Client: The target is a bacterial cyclophilin-like domain-containing protein.

Target sequence: MKLKITVGETVLTATMYDNPTTGDFISLLPLTLTLKDFNSTEKISDLPEKLSVKDAPASYRPLVGDITLYAPWGNLALFYKDFGYSNGLILLGKIDSGMEAFKVSGTVNVKIEVIVQNTQ

Starting nanobody: QLQLVESGGGLVQAGGSLRLSCTASGSTAAMGWFRQGPGKEREFVASIKVDNGATYYADSVKGRFTISRDNAKNTLYLQMNSLKSEDTAVYYCAAWLSYSPSPENEHWGKGTRVTVSS

This is the structural model for those sequences.
């Protein structure tokens, strides 16, 4: 599953994993979010609905480009720096390239959409 | 240093109920419960944000467990109903001083044991 992420004038893609939490996230798309910088490591946003955490690993250590859900706060977190293990962090997918668009201070507005493929 | 003191664990028959408590020594941004069953990793159970009362639950407990908080007493509660043998675990109170998944931002109690007998 591929997503299109529009950050101002820049268009990025992300590759999403197949798990229940990611499925719930994809079902919310399209979304327009204001991502706020946190801890100088990630951009975060609340989500309009709560996501399932069924079958999620107990913890995860995020890498640059990871798109995650933090179960205890129910928020989306997109990492632009590596980070330590976090209990309840769930990997959803990864930005394919162009992470530089997120390495800015302050807020970033994004539009996230499923890339619809025509199959004939 | 933030201290978290749990209580309310014990032995209960399947189908029964227990109420866990956790008192925090200071202000928190969120509080929650994790549990570790025999031979398993510590897993998320439930959480509550202090500022707006938003709650989050693991799918395995949704509809059976209710998290709540008494802001005046800095006390977190977990009402556990319709208990199953799978709920047997040490339950850990967790607290966050600010929003961050950083390990140093997570604070833990010593745990309280819940045993569900068939």
């Amino acid at each position: 599953m591929k997503l299109k992420i529009t950050v101002g004038e820049t268009v990025l893609t992300a590759t999403m994993y197949d798990n229940p939490t990611t499925g719930d996230f994809i079902s919310l798309l399209p979304l327009t979010l204001t991502l706020k910088d946190f801890n100088s490591t990630e951009k975060i946003s609340d989500l309009p609905e709560k996501l399932s955490v069924k079958d999620a690993p107990a913890s995860y250590r995020p890498l640059v480009g990871d798109i995650t859900l933090y179960a205890p706060w129910g928020n989306l977190a997109l990492f632009y720096k590596d980070f330590g293990y976090s209990n309840g962090l769930i990997l959803l997918g990864k930005i394919d390239s162009g992470m530089e668009a997120f390495k800015v201070s302050g807020t970033v507005n994004v539009k996230i959409e499923v890339i619809v493929q025509n199959t004939q | 240093q933030l201290q978290l003191v749990e209580s309310g664990g014990g032995l209960v028959q399947a189908g029964g109920s227990l109420r866990l408590s956790c008192t925090a020594s200071g202000s928190t941004a969120a509080m929650g419960w994790f549990r570790q069953g025999p031979g398993k990793e510590r897993e998320f159970v439930a959480s509550i944000k202090v500022d707006n009362g938003a709650t989050y639950y693991a799918d395995s407990v949704k509809g059976r467990f209710t998290i709540s908080r008494d802001n005046a007493k800095n006390t977190l509660y977990l009402q556990m109903n319709s208990l199953k043998s799978e709920d047997t675990a040490v339950y850990y109170c967790a607290a966050w001083l600010s929003y961050s998944p950083s390990p140093e931002n997570e604070h833990w109690g010593k745990g309280t044991r819940v045993t569900v007998s068939s």

Consultant: All structures and binding effects here are computed, not measured.

Client: What does E106Q do to the binder?

Consultant: It is predicted to improve binding and becomes the incumbent. The glutamate hydrogen-bonds to target Y70 and N87, whereas glutamine bonds to Y70, S86 and the backbone of N87. A neutral side chain may suit this uncharged patch better.

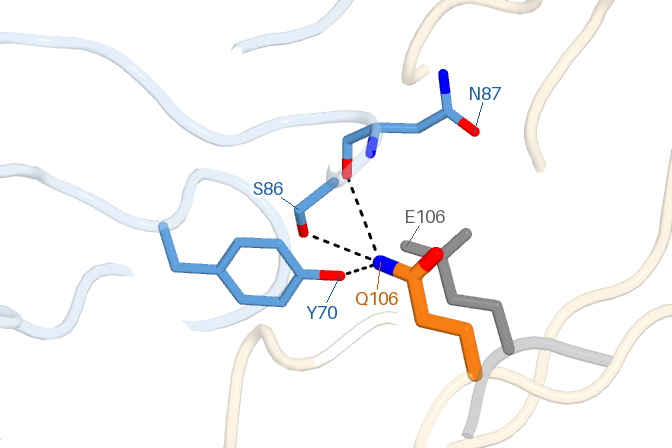
E106Q beside target Y70, S86 and N87, with the old side chain gray, the new one orange and target residues blue. Dashes in these pictures mark polar contacts in a single prediction; the description keeps to bonds found in a majority of the models.

Client: What about K49W on that background?

Consultant: It is far inferior by the score. The lysine forms a salt bridge with target D46 and lies against W73. Tryptophan removes the charge and adds bulk, and the candidate cannot be placed reliably on the target.

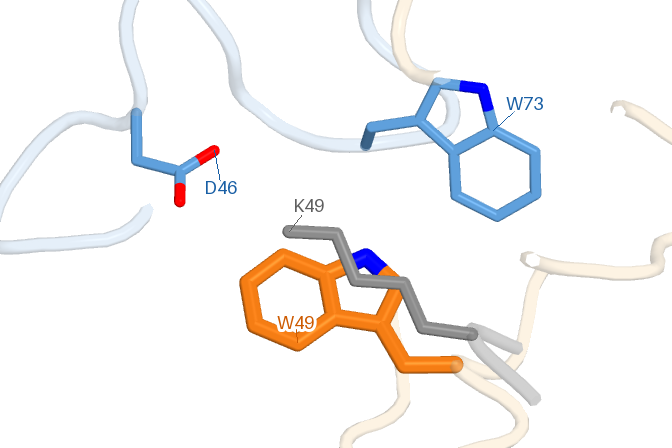
K49W with target D46 and W73.

Client: And Y56R?

Consultant: It is predicted to impair binding greatly. Like tyrosine, arginine contacts target K50, W73 and G74 and bonds to the W73 backbone, but it loses P72. Binder K49 also loses its salt bridge, and binder W96 its packing against target Y70. The aromatic ring may help seat the wider interface.

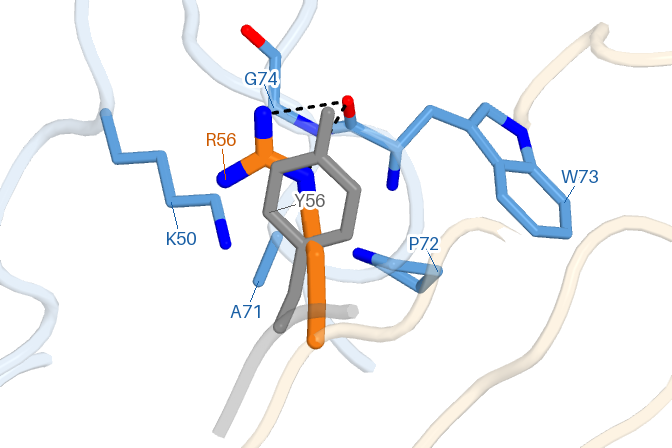
Y56R with target K50, P72, W73 and G74.

Client: How does Y56I compare?

Consultant: By the score, it is far inferior to the incumbent, and no dependable pose emerges. Hydrophobicity alone apparently cannot replace the tyrosine's flat ring and its hydrogen bond to the target's W73 backbone.

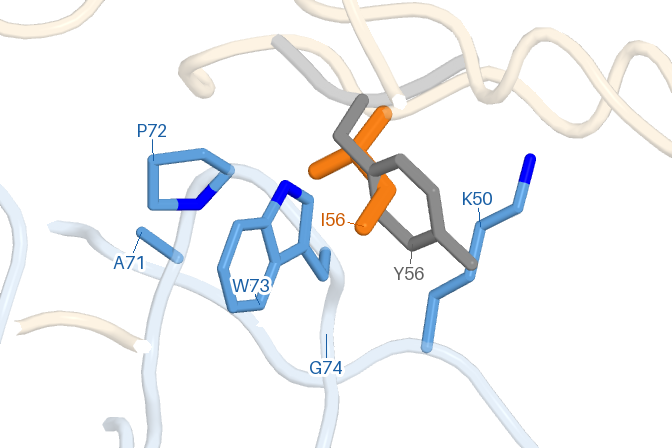
Y56I with target K50, P72, W73 and G74.

Client: What happens with P101R+Q106I?

Consultant: The pair is superior by the score and is carried forward. Proline contacts target Y70, F79 and L89, with a backbone bond to S86. Arginine instead forms a salt bridge with target E42 and rests against Y70, W73 and F83. Isoleucine gives up the glutamine's hydrogen bonds and only grazes target Y70. This comparison cannot divide the credit between the mutations.

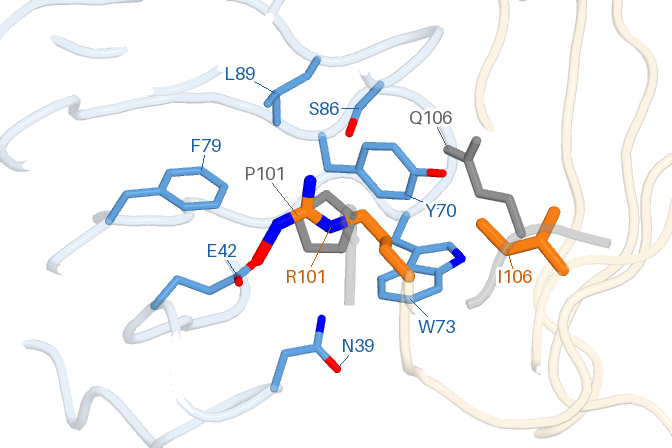
P101R+Q106I with target E42, Y70, W73 and S86.

Client: And adding Y99G?

Consultant: Binding is predicted to improve, making this the incumbent. Tyrosine leans on target F38 and W73, while glycine hardly reaches F38. Binder A29 now meets target W73, and binder R101 shifts its salt bridge to target D46. Removing the ring may let the binder's loop settle differently.

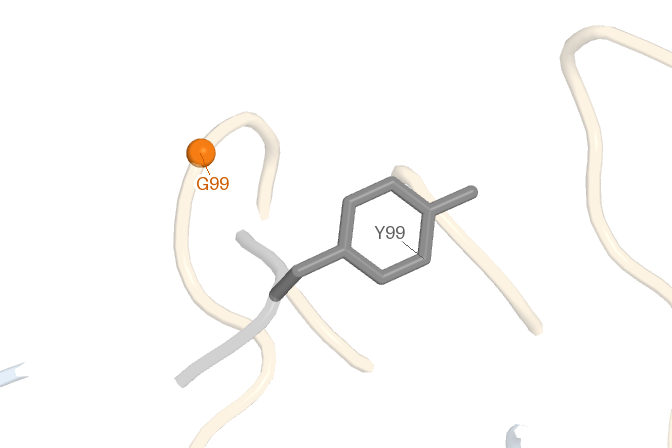
Y99G, with the old binder overlaid on the new pose.

Client: How does R101V fare?

Consultant: It is inferior by the score. The incumbent's arginine lies along target F38, I44 and W73 while pairing with D46. Valine sits instead against target E42, Y70, F79 and F83, with a backbone bond to E42. Those contacts seem not to compensate for the lost reach and charge.

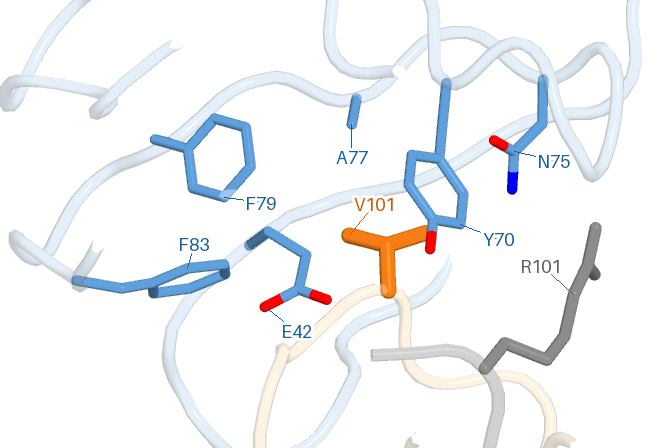
R101V with target E42, Y70, F79 and F83, the old binder overlaid on the new pose.

Client: What about K49Y?

Consultant: This mutation is predicted to impair binding severely, leaving no trustworthy pose. Lysine pairs with target D46 and engages W73 through both packing and a bond to its backbone. Both aromatic replacements fare badly, suggesting a need for a slender, positive side chain.

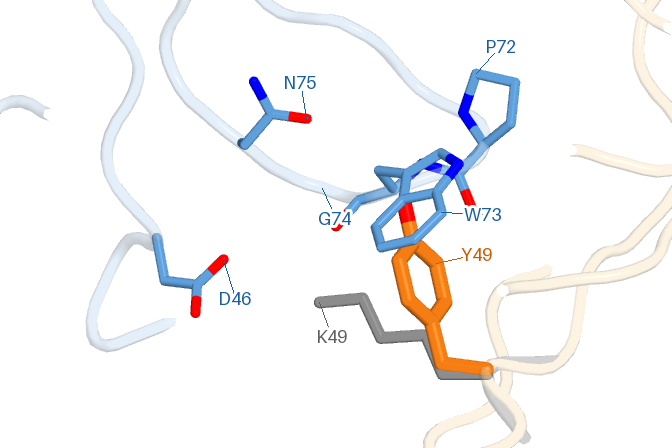
K49Y overlaid on the earlier pose, with target D46 and W73.

Client: And S47L+I106T?

Consultant: That candidate is far inferior by the score, and its placement is uncertain. The serine fits against target P72 and bonds to its backbone, while the isoleucine only skims target Y70 and N87. Crowding by leucine is plausible, but the threonine could also contribute.

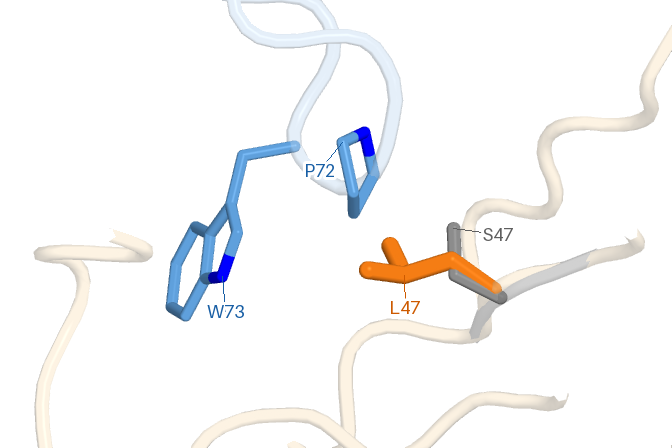
S47L overlaid on the earlier pose, with target P72 and W73.

Client: What does Y56D do?

Consultant: It is predicted to impair binding sharply, with no reliable complex to inspect. A short, charged aspartate probably cannot cover target K50, W73 and G74 as tyrosine does. As with arginine and isoleucine, the ring is missing.

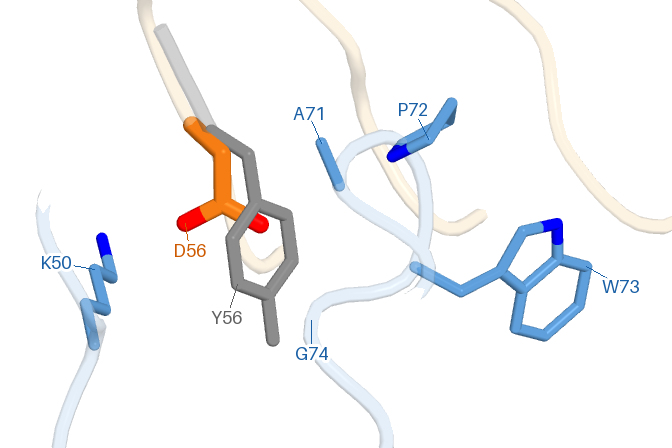
Y56D overlaid on the earlier pose, with target K50, W73 and G74.

Client: How about S102D?

Consultant: The score rates it inferior. Serine hydrogen-bonds to target N39, whereas aspartate only brushes N39 and F83. Binder F34 also loses contact with target P72. A small, neutral hydroxyl seems to fit better than a carboxylate.

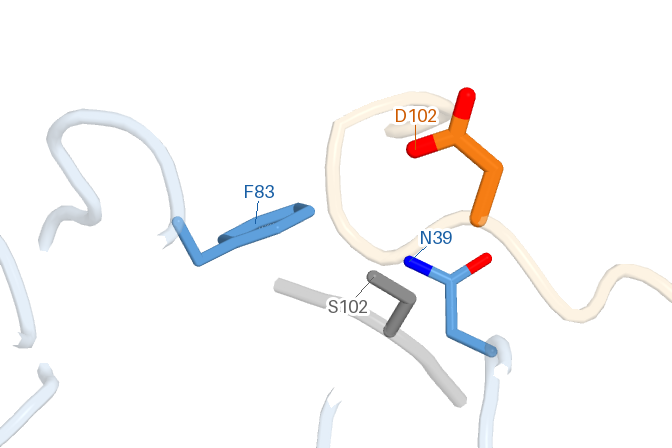
S102D with target N39 and F83, the old binder overlaid on the new pose.

Client: What if R101P restores the starting proline?

Consultant: The result is far inferior by the score. Proline keeps contact with target I44 and W73 but loses F38 and the D46 salt bridge. Binder F34 and D59 lose some packing too. This single mutation isolates the arginine's value in the incumbent.

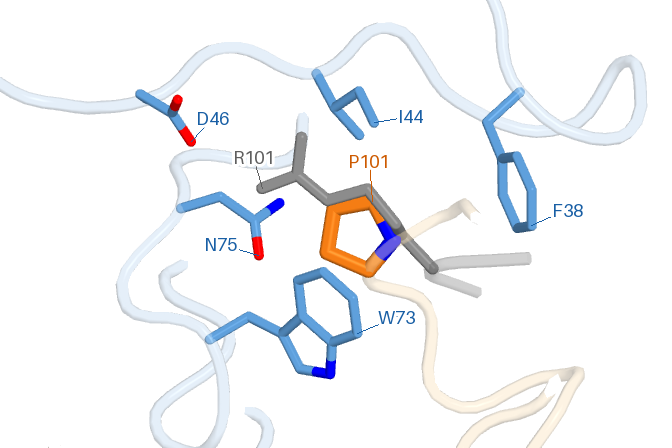
R101P with target F38, I44, D46 and W73.

Client: And S47R?

Consultant: It is predicted to impair binding heavily, and no convincing pose results. Arginine is probably too large for the spot where serine bonds to the target's P72 backbone, which also fits the candidate with leucine there.

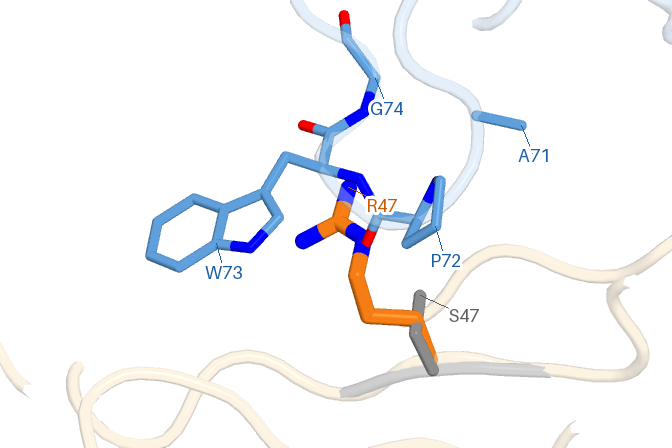
S47R overlaid on the earlier pose, with target A71, P72 and W73.

Client: Where does P103L stand?

Consultant: It is inferior by the score. Both residues contact target Y70 and F83, and leucine trades S86 for F79 and L89. Meanwhile, binder F34 loses target P72. Proline's hold on the loop's shape may matter more than added hydrophobic contact.

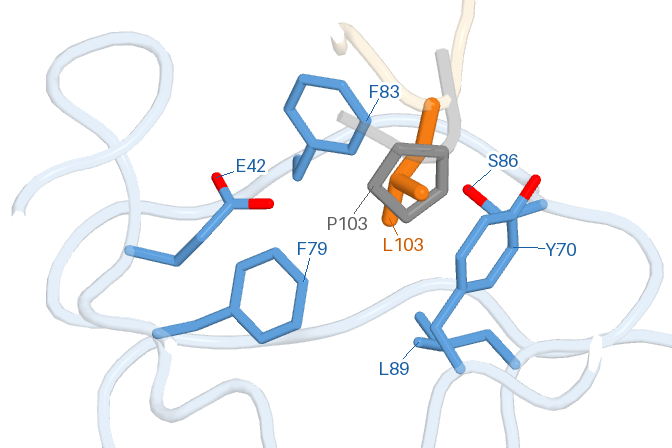
P103L with target Y70, F79, F83, S86 and L89.

Client: What about G99I+S100L?

Consultant: Together they are predicted to impair binding. Old and new residues alike make only glancing contact with target F38, and leucine loses the serine's faint touch on target W73. The contacts do not explain the result.

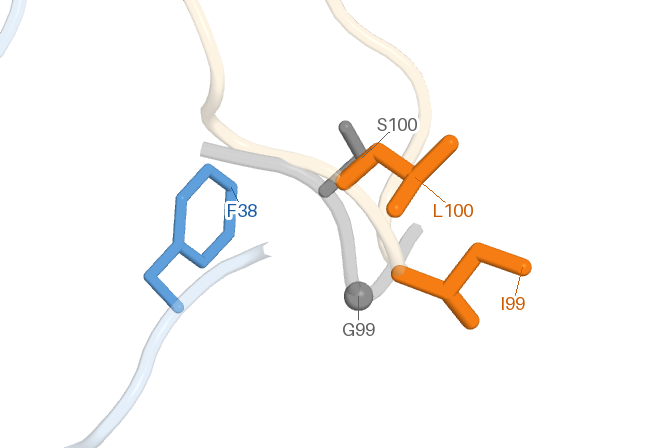
G99I+S100L with target F38.

Client: And A30G+R101P?

Consultant: By the score, the pair is inferior. Glycine loses most of the alanine's contact with target W73. Proline gives up the salt bridge to target D46 and sits against E42, Y70 and L89, with a backbone bond to S86. Binder D59 also loses its bonds to target S52 and V53. New contacts, including binder S100 to target E42, apparently do not make up the difference.

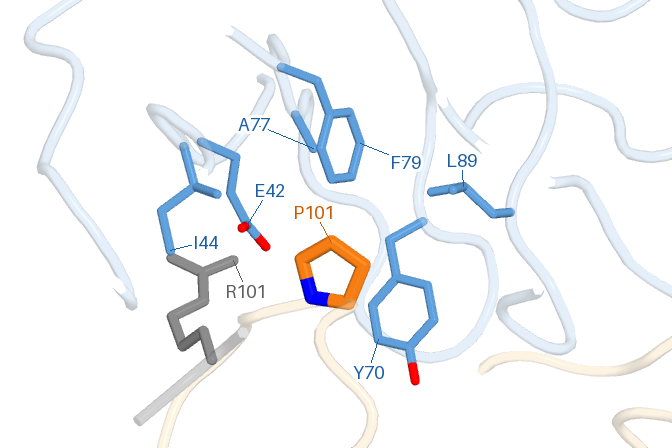
R101P with target E42, Y70 and L89, the old binder overlaid on the new pose.

Client: What does T55Q change?

Consultant: The score is about level, and the incumbent stays. Both residues bond to target K50 through their own backbone, which probably explains why the swap matters little.

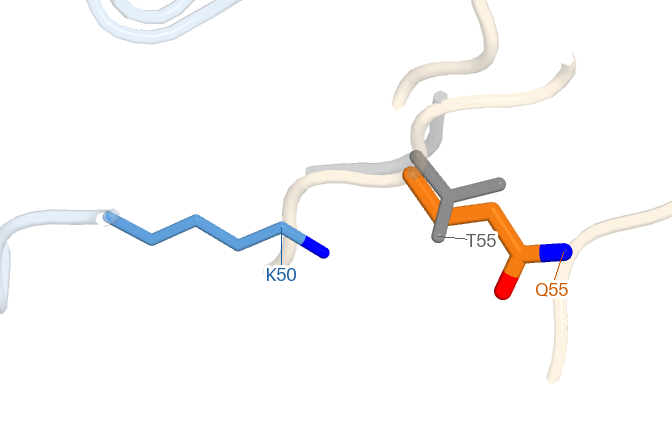
T55Q with target K50.

Client: Which candidate ranks highest overall?

Consultant: The one carrying Y99G+P101R+E106I relative to the start. It is far superior to the starting nanobody by the score, and its interface is predicted with moderate confidence.

Final sequence: QLQLVESGGGLVQAGGSLRLSCTASGSTAAMGWFRQGPGKEREFVASIKVDNGATYYADSVKGRFTISRDNAKNTLYLQMNSLKSEDTAVYYCAAWLSGSRSPENIHWGKGTRVTVSS

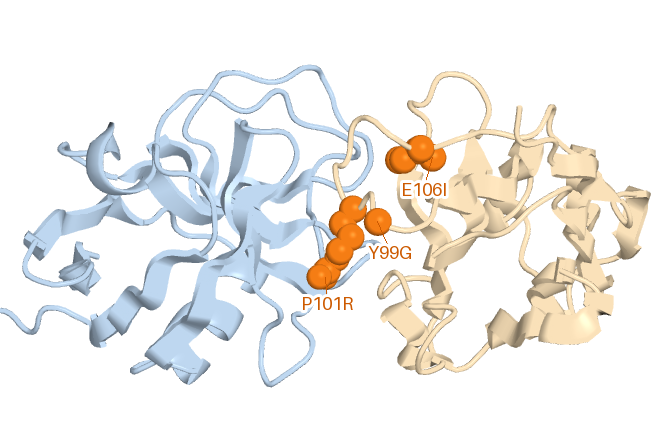
The final complex, with the target pale blue, the binder pale orange and side chains that differ from the start as orange spheres.

Client: What does this target want from a binder?

Consultant: The predictions favor a close fit around the target's P72 and W73 loop. On the binder, that means a small serine at 47, a lysine at 49 reaching target D46, and a tyrosine ring at 56. Binder F34, F44 and W96 also contact that loop, and binder D59 engages target S52 through K54, though no candidate varies those positions.

In the binder's long loop, the predictions favor arginine at 101 as another partner for target D46, glycine over tyrosine at 99, serine at 102 for target N39, and proline at 103 against target Y70 and F83. Binder position 106 appears not to need an acid, and 55 tolerates glutamine.

They argue against bulk at 47, aromatics at 49, losing the ring at 56, and short, uncharged residues at 101.